# Nanobody variants against a stage 0 sporulation protein A homolog

The target is the stage 0 sporulation protein A homolog from Oscillospiraceae.

Target sequence: MDRILIAAGSDKHVSALVGQLKEIFPGVRFSSASTGREARRAVSEQDFDMMVVSCPLPDENGIDLAEFVYSSSDAMCVLLVKGDISDDVADRVEDFGAMVISKPLNREIFYRAMRFTAAARKRMLGIRSENIKLQKKLEEIRSVNRAKLALMQYLGFTEQQAHRYIEKEAMDMRCTKLEVARKVIKMYEV

Starting nanobody, numbered sequentially: QVQLVESGGGLVQAGGSLRLSCAASGFTLSTYSAWWYRQAPGKEREWVAAISPSGSDTWYADSVKGRFTISRDNAKNTVYLQMNSLKPEDTAVYYCNVDRIRRLGWSDNYWGQGTQVTVSA

This is the structural model for those sequences.
């Protein structure tokens, strides 16, 4: 947890949150926004690990920032709301994976929630990395098979010959099978 | 050139006292909040104490509350940590951190290099 955006309507609220978060995350850097408009702009222009919103903000209630952050960044969203609406807010933002914490803040609950949010983010990024690897493997398999079929159709290769051709070219040219397959496809399927 | 330098560490017997200093040069501390952290060998850096820019508000980790006192002298551009009733568990490298939050920009954050505190049984 290295980069945190704080969205709160007053400098006093920002300072209080910074103090509590520095207890939990010593190496963290902060940026602040005083409105929802500023927060949306900041998320669009910079990468954050987490956005903490003290609801409401001067220009909006701040709850809709959970959906915005979910759709536009990899940042975790934490909403600080009055206790009387915290369950309703949690239900509303459930699909966006936002953490909802009741005000006034309890130090121990806040600490545990922030530690959980940091762990959840780390797990989410790990899952995303594995998903990207799997998507790349699927693309390679599909492209290699398509290239094999082109070699079989247009050059009369057996499947085994087409397989060996792609492997040998990848090794000789020190590139991936995907790169070889793309060349073959471009050559014969234009 | 901006610098934050800790001093006052050393070897002390259990039950003893030390006073750490954190002096800033190249910038003025009066608008910065300040923190002390410590890191024992093989452990994560942990928060110890914090102080507001004016010095009017202070906060302490439960493990040091009642034994440590954070203070500042803005005229001398320095933050202090008075450590009393020291225990072997207080052995660590102590780091000073100062920070000033900016709107729509990264905060002005500075770290010192650390000073070693060793508390013998």

None of these binders has been made or assayed; all structures and binding effects are predictions.

## Variant 1

Up, down or flat: how do S33A, L104G and G105R affect predicted binding?

Down. Binder position 33 makes no steady contact either way. G104 gives up leucine's packing against target E38, while R105 only preserves glycine's backbone hydrogen bond to target S31. The starting design remains the parent sequence.

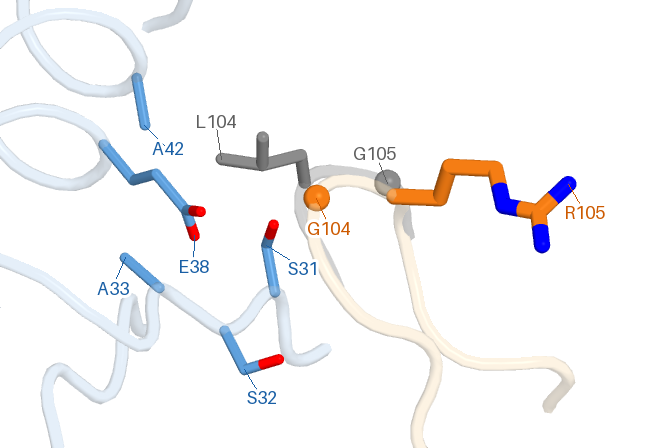
L104G and G105R near target S31, S32 and E38, with old side chains gray, new ones orange and target residues blue. These views use one predicted model apiece and draw its polar contacts as dashes; the text follows the consensus of the predictions, so the two can differ.

## Variant 2

Is the R102K, L104F variant a weaker or stronger predicted partner?

Stronger, it appears. In CDR3, K102 keeps a backbone hydrogen bond to target S32, and F104 packs against target E38 as leucine did. Backbone pairing with that serine passes from both positions to binder G105, and binder R103 gains a backbone bond to target S34. The loop may sit better this way. This becomes the parent sequence.

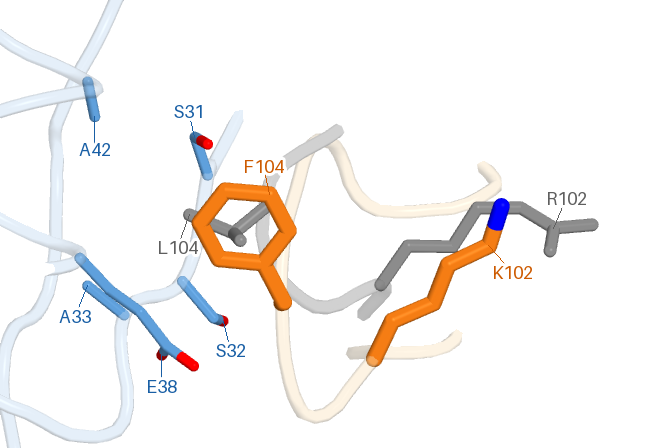
L104F and R102K near target S32 and E38.

## Variant 3

Are I101Y and R103E predicted to harm or help the complex?

Very harmful, with no reliable pose. Binder I101 had packed against target V14, V18 and F30, where tyrosine may be too bulky. Binder R103 had formed a salt bridge with target D11, which glutamate would probably repel.

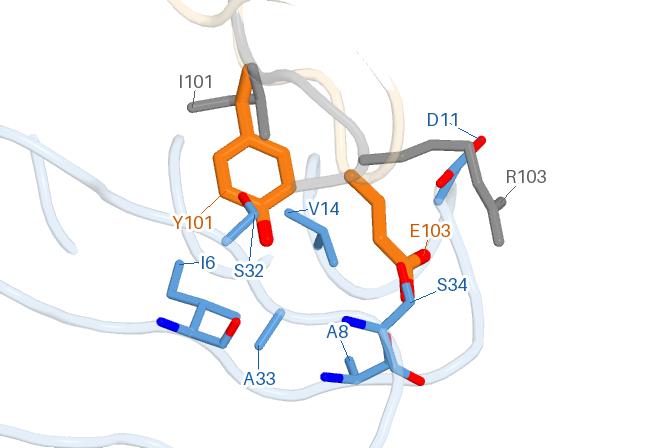
I101Y and R103E over the parent pose, near target D11 and V14.

## Variant 4

Suppose D99T, F104R and G105M are introduced. What happens to predicted binding?

It would probably weaken sharply, and the model cannot place the binder confidently. Threonine lacks the charge for binder D99's salt bridge with target K22. The other changes disturb the stretch lying against target S32 and E38.

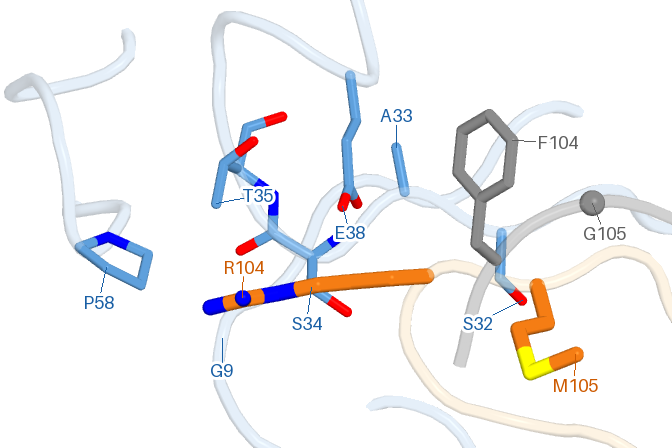
F104R and G105M over the parent pose, near target S32 and E38.

## Variant 5

Does predicted binding go up, down or stay flat with N97T and G105R?

Down. T97 merely packs against target K22, where asparagine made a hydrogen bond. R105 trades backbone pairing with target S32 for a bond to S31. The pose shifts, pulling binder Y37 away from target K22 and P26.

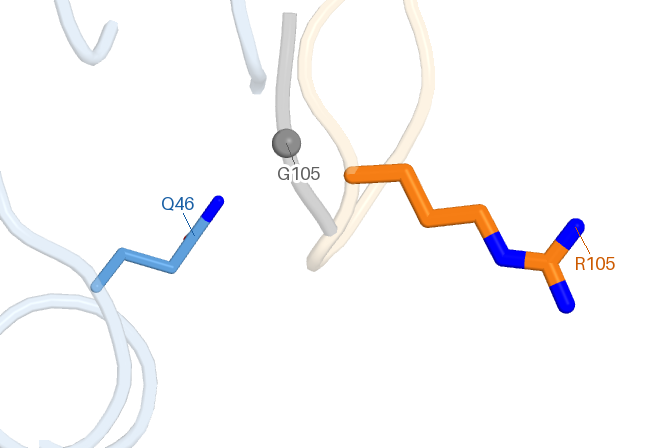
G105R near target Q46, with the parent superimposed on the variant.

## Variant 6

Do W35R and N97Y make a weaker or stronger predicted partner?

Much weaker, it appears, and no convincing complex emerges. W35 in CDR1 had packed against target K22, and binder N97 had hydrogen-bonded to it. Arginine brings like charge beside that lysine, and tyrosine may crowd it.

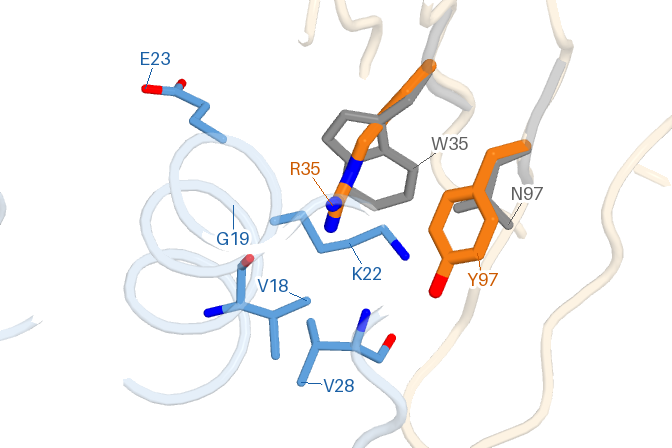
W35R and N97Y over the parent pose, near target K22 and E23.

## Variant 7

Are R103Y and F104Y harmful or helpful to the modelled complex?

Very harmful, leaving the pose uncertain. Y103 cannot reproduce the salt bridge to target D11. That plausibly matters more than adding a hydroxyl to the ring beside target E38, though the changes are not separated.

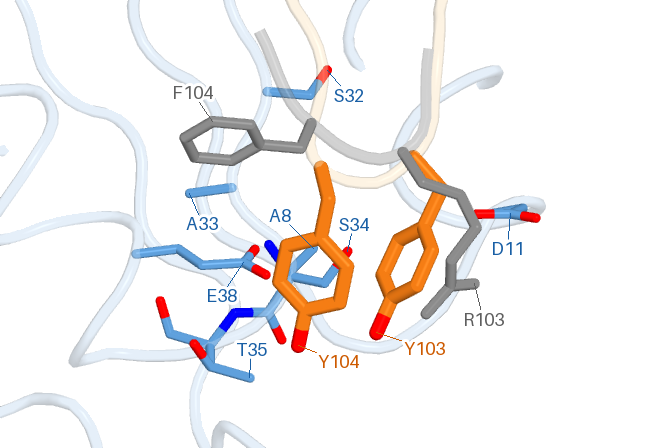
R103Y and F104Y over the parent pose, near target D11 and E38.

## Variant 8

Suppose the binder carries R103F and W106H. How is it expected to bind?

Probably far more weakly; no dependable pose is found. The charge facing target D11 disappears again. Binder W106 had covered target R3, R29, F30, S31, Q46 and F48, a patch likely too broad for histidine.

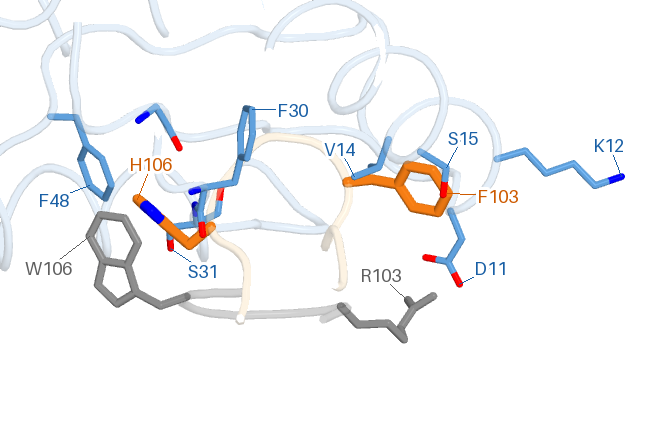
R103F and W106H over the parent pose, near target D11, F30 and F48.

## Variant 9

Up, down or flat: where do S52N, F104L and G105P send predicted binding?

Far down, with the binder's placement unresolved. S52 in CDR2 had no steady contact, and the starting design accommodated L104. Suspicion falls on proline, which stiffens the loop and lacks an amide hydrogen where binder G105 paired with target S32.

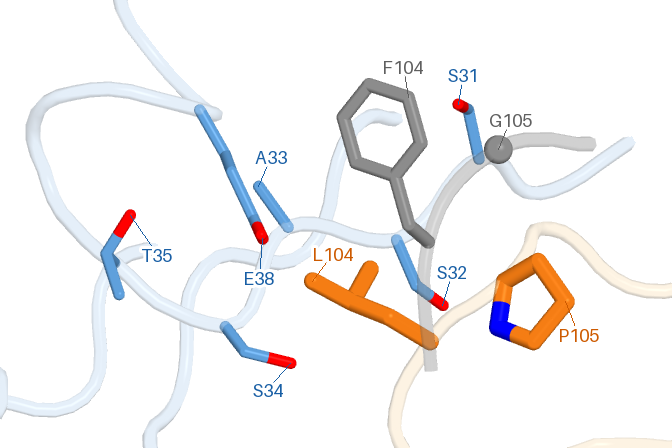
F104L and G105P over the parent pose, near target S32 and E38.

## Variant 10

Is the I101L, F104L variant predicted to be a weaker or stronger partner?

Weaker, it appears. L101 still touches target V18 and F30 but misses V14, so isoleucine's branching may fit this helix better. L104 keeps the packing against target E38 and takes over backbone pairing with S32 from binder G105.

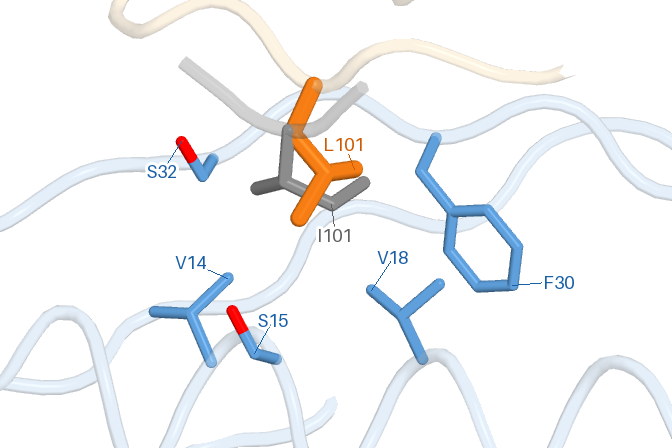
I101L near target V14, V18 and F30.

## Variant 11

Are F104Q and S107P expected to harm or help the complex?

Very harmful, and the model settles on no clear pose. Binder S107 had hydrogen-bonded to target R29 and F30 along a strand. Proline has neither its hydroxyl nor its amide hydrogen, and Q104 removes the ring beside target E38.

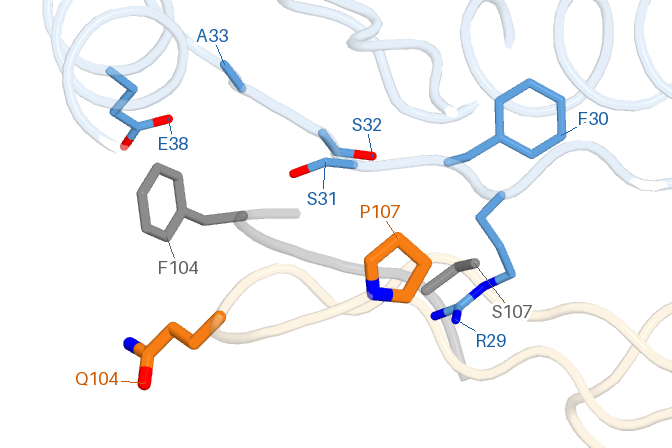
S107P and F104Q over the parent pose, near target R29, F30 and E38.

## Variant 12

Suppose D57S, D99E and F104G are introduced. What happens to predicted binding?

It would likely improve. Binder position 57 makes no steady contact before or after. The longer E99 keeps the salt bridge to target K22 and adds packing against it. G104 exchanges packing on target E38 for a backbone hydrogen bond to S32, while binder W35 and I101 gain contacts with target G19 and S15, respectively. No single change can claim the credit, and all carry into the new parent sequence.

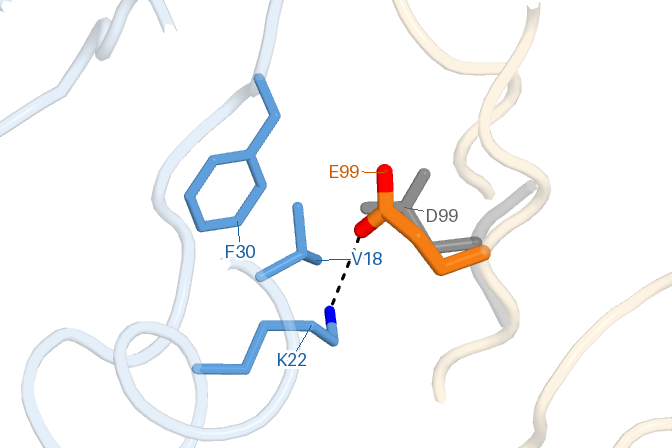
D99E near target V18, K22 and F30.

## Variant 13

Do R103K, G104A and G105D move predicted binding up, down or not at all?

Far down. K103 retains the salt bridge to target D11, and A104 pairs with the backbone of target S32, which D105 releases. Binder I101 loses target V14 and S15. Replacing the glycines may restrict the loop, though the contacts hardly explain so large a drop.

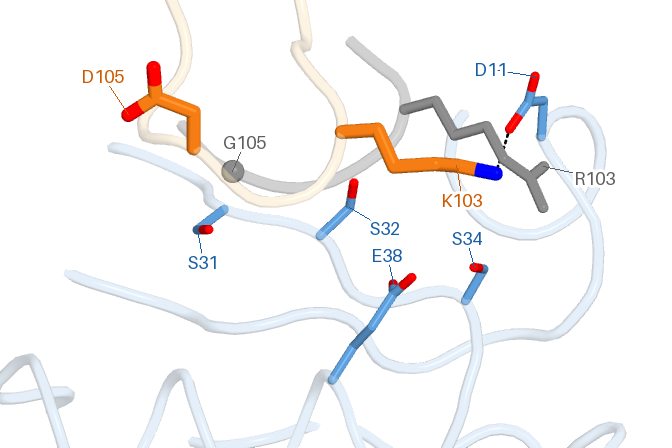
R103K and G105D near target D11, S31 and S32.

## Variant 14

Is the E99D, G105R variant a weaker or stronger predicted partner?

Much weaker, it appears. D99 keeps the salt bridge to target K22 but loses the packing. R105 bonds to target S31 but no longer to S32, and binder I101 slips off target V14. Either change could be responsible.

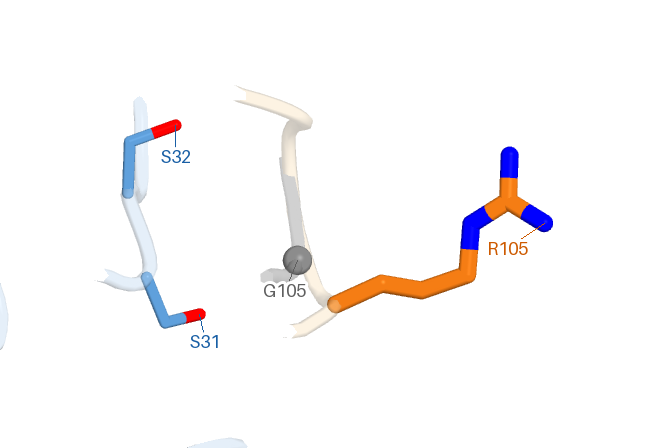
G105R near target S31 and S32.

## Variant 15

Are E99D, I101L and G105P harmful or helpful in the prediction?

Very harmful, with no trustworthy pose. The changes shorten the acid facing target K22, reshape the side chain against target V14, S15 and V18, and put proline where the backbone bonded to target S31 and S32.

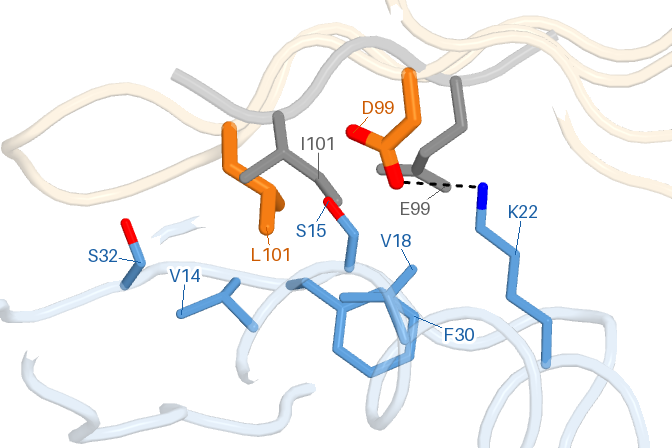
I101L and E99D near target V14, V18 and K22.

## Variant 16

Suppose the binder takes W35E and N97Y. What is expected of its binding?

It would probably weaken greatly, and the complex is poorly defined. Glutamate might attract target K22, but it cannot supply tryptophan's broad face against that residue and G19. Y97 again replaces a compact hydrogen-bonding partner for the lysine.

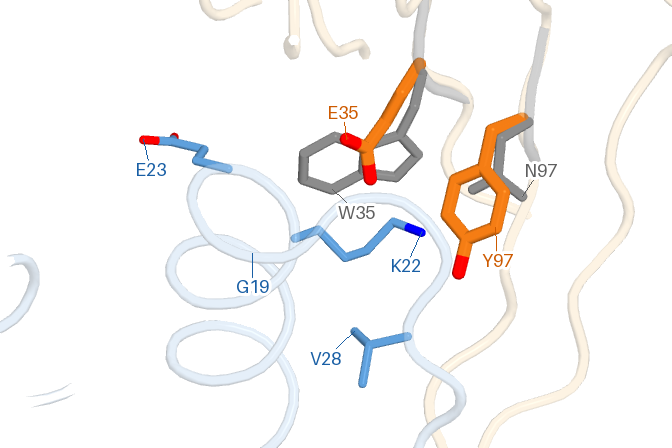
W35E and N97Y over the parent pose, near target G19 and K22.

## Variant 17

Up, down or flat: how do I101V and W106E affect predicted binding?

Far down, without a credible pose. Valine has less reach toward target V14, S15 and V18. Glutamate could complement target R3 and R29, but gives up tryptophan's extensive packing, including against target F30 and F48.

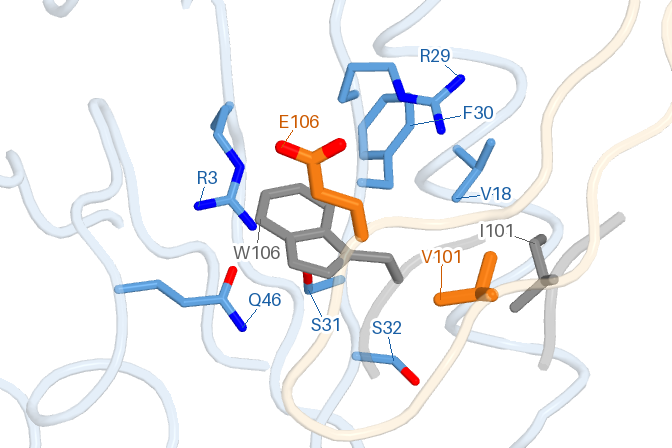
W106E and I101V near target R3, V18, R29 and F30.

## Variant 18

Do I101K and W106R make a weaker or stronger predicted partner?

Much weaker, it appears. The binder docks differently, with K101 forming a salt bridge to target E189 and R106 only grazing target R146. Positive charges probably suit neither the valines nor the arginine-flanked aromatic patch these positions had covered.

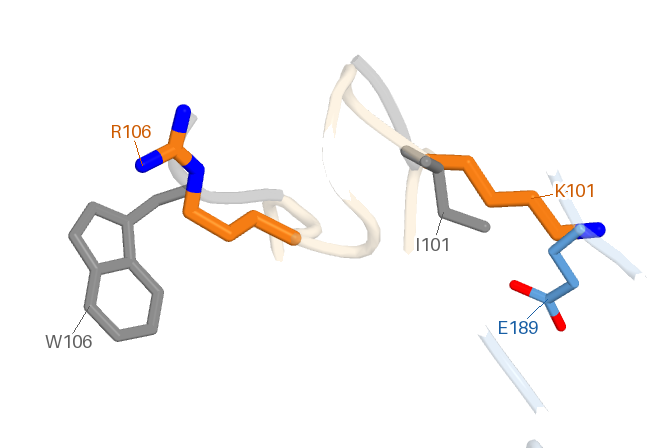
W106R and I101K with target E189, with the parent superimposed on the variant.

## What the target favors

Variant 12 is the best design, predicted to bind far better than the start through a confidently modelled interface. Its net changes are D57S, D99E, R102K and L104G.

Final sequence: QVQLVESGGGLVQAGGSLRLSCAASGFTLSTYSAWWYRQAPGKEREWVAAISPSGSSTWYADSVKGRFTISRDNAKNTVYLQMNSLKPEDTAVYYCNVERIKRGGWSDNYWGQGTQVTVSA

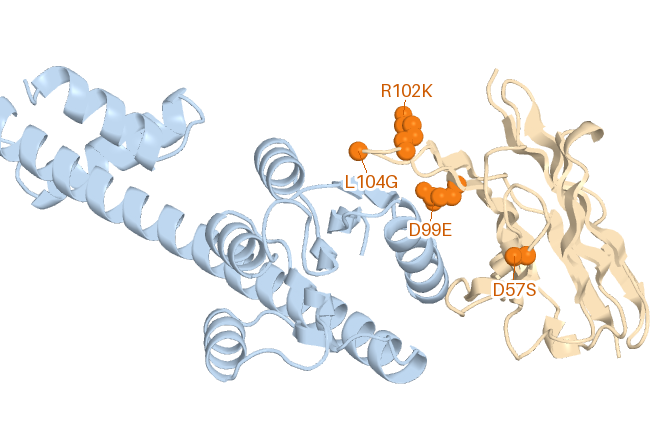
The final complex, with the target pale blue, the binder pale orange and changed side chains as orange spheres.

Changes always came in groups, so each position's preference is an inference. The predictions favor surrounding target K22 with an aromatic face at binder position 35, a small hydrogen-bonding amide at 97 and an acid, apparently best glutamate, at 99. Binder Y37 holds that lysine's backbone.

They also favor isoleucine at binder position 101 against the target helix bearing V14 and V18, arginine at 103 opposite target D11, and tryptophan at 106 across the patch around target F30 and F48.

Along the target strand from R29 to S32, backbone hydrogen bonds dominate, suiting glycine at binder position 105 and serine at 107. Position 104 is more permissive, accommodating leucine, phenylalanine or glycine depending on its neighbors.

The predictions argue against proline in this stretch, any tested side chain at 105, loss of positive charge at 103, and charged replacements for W35, I101 or W106.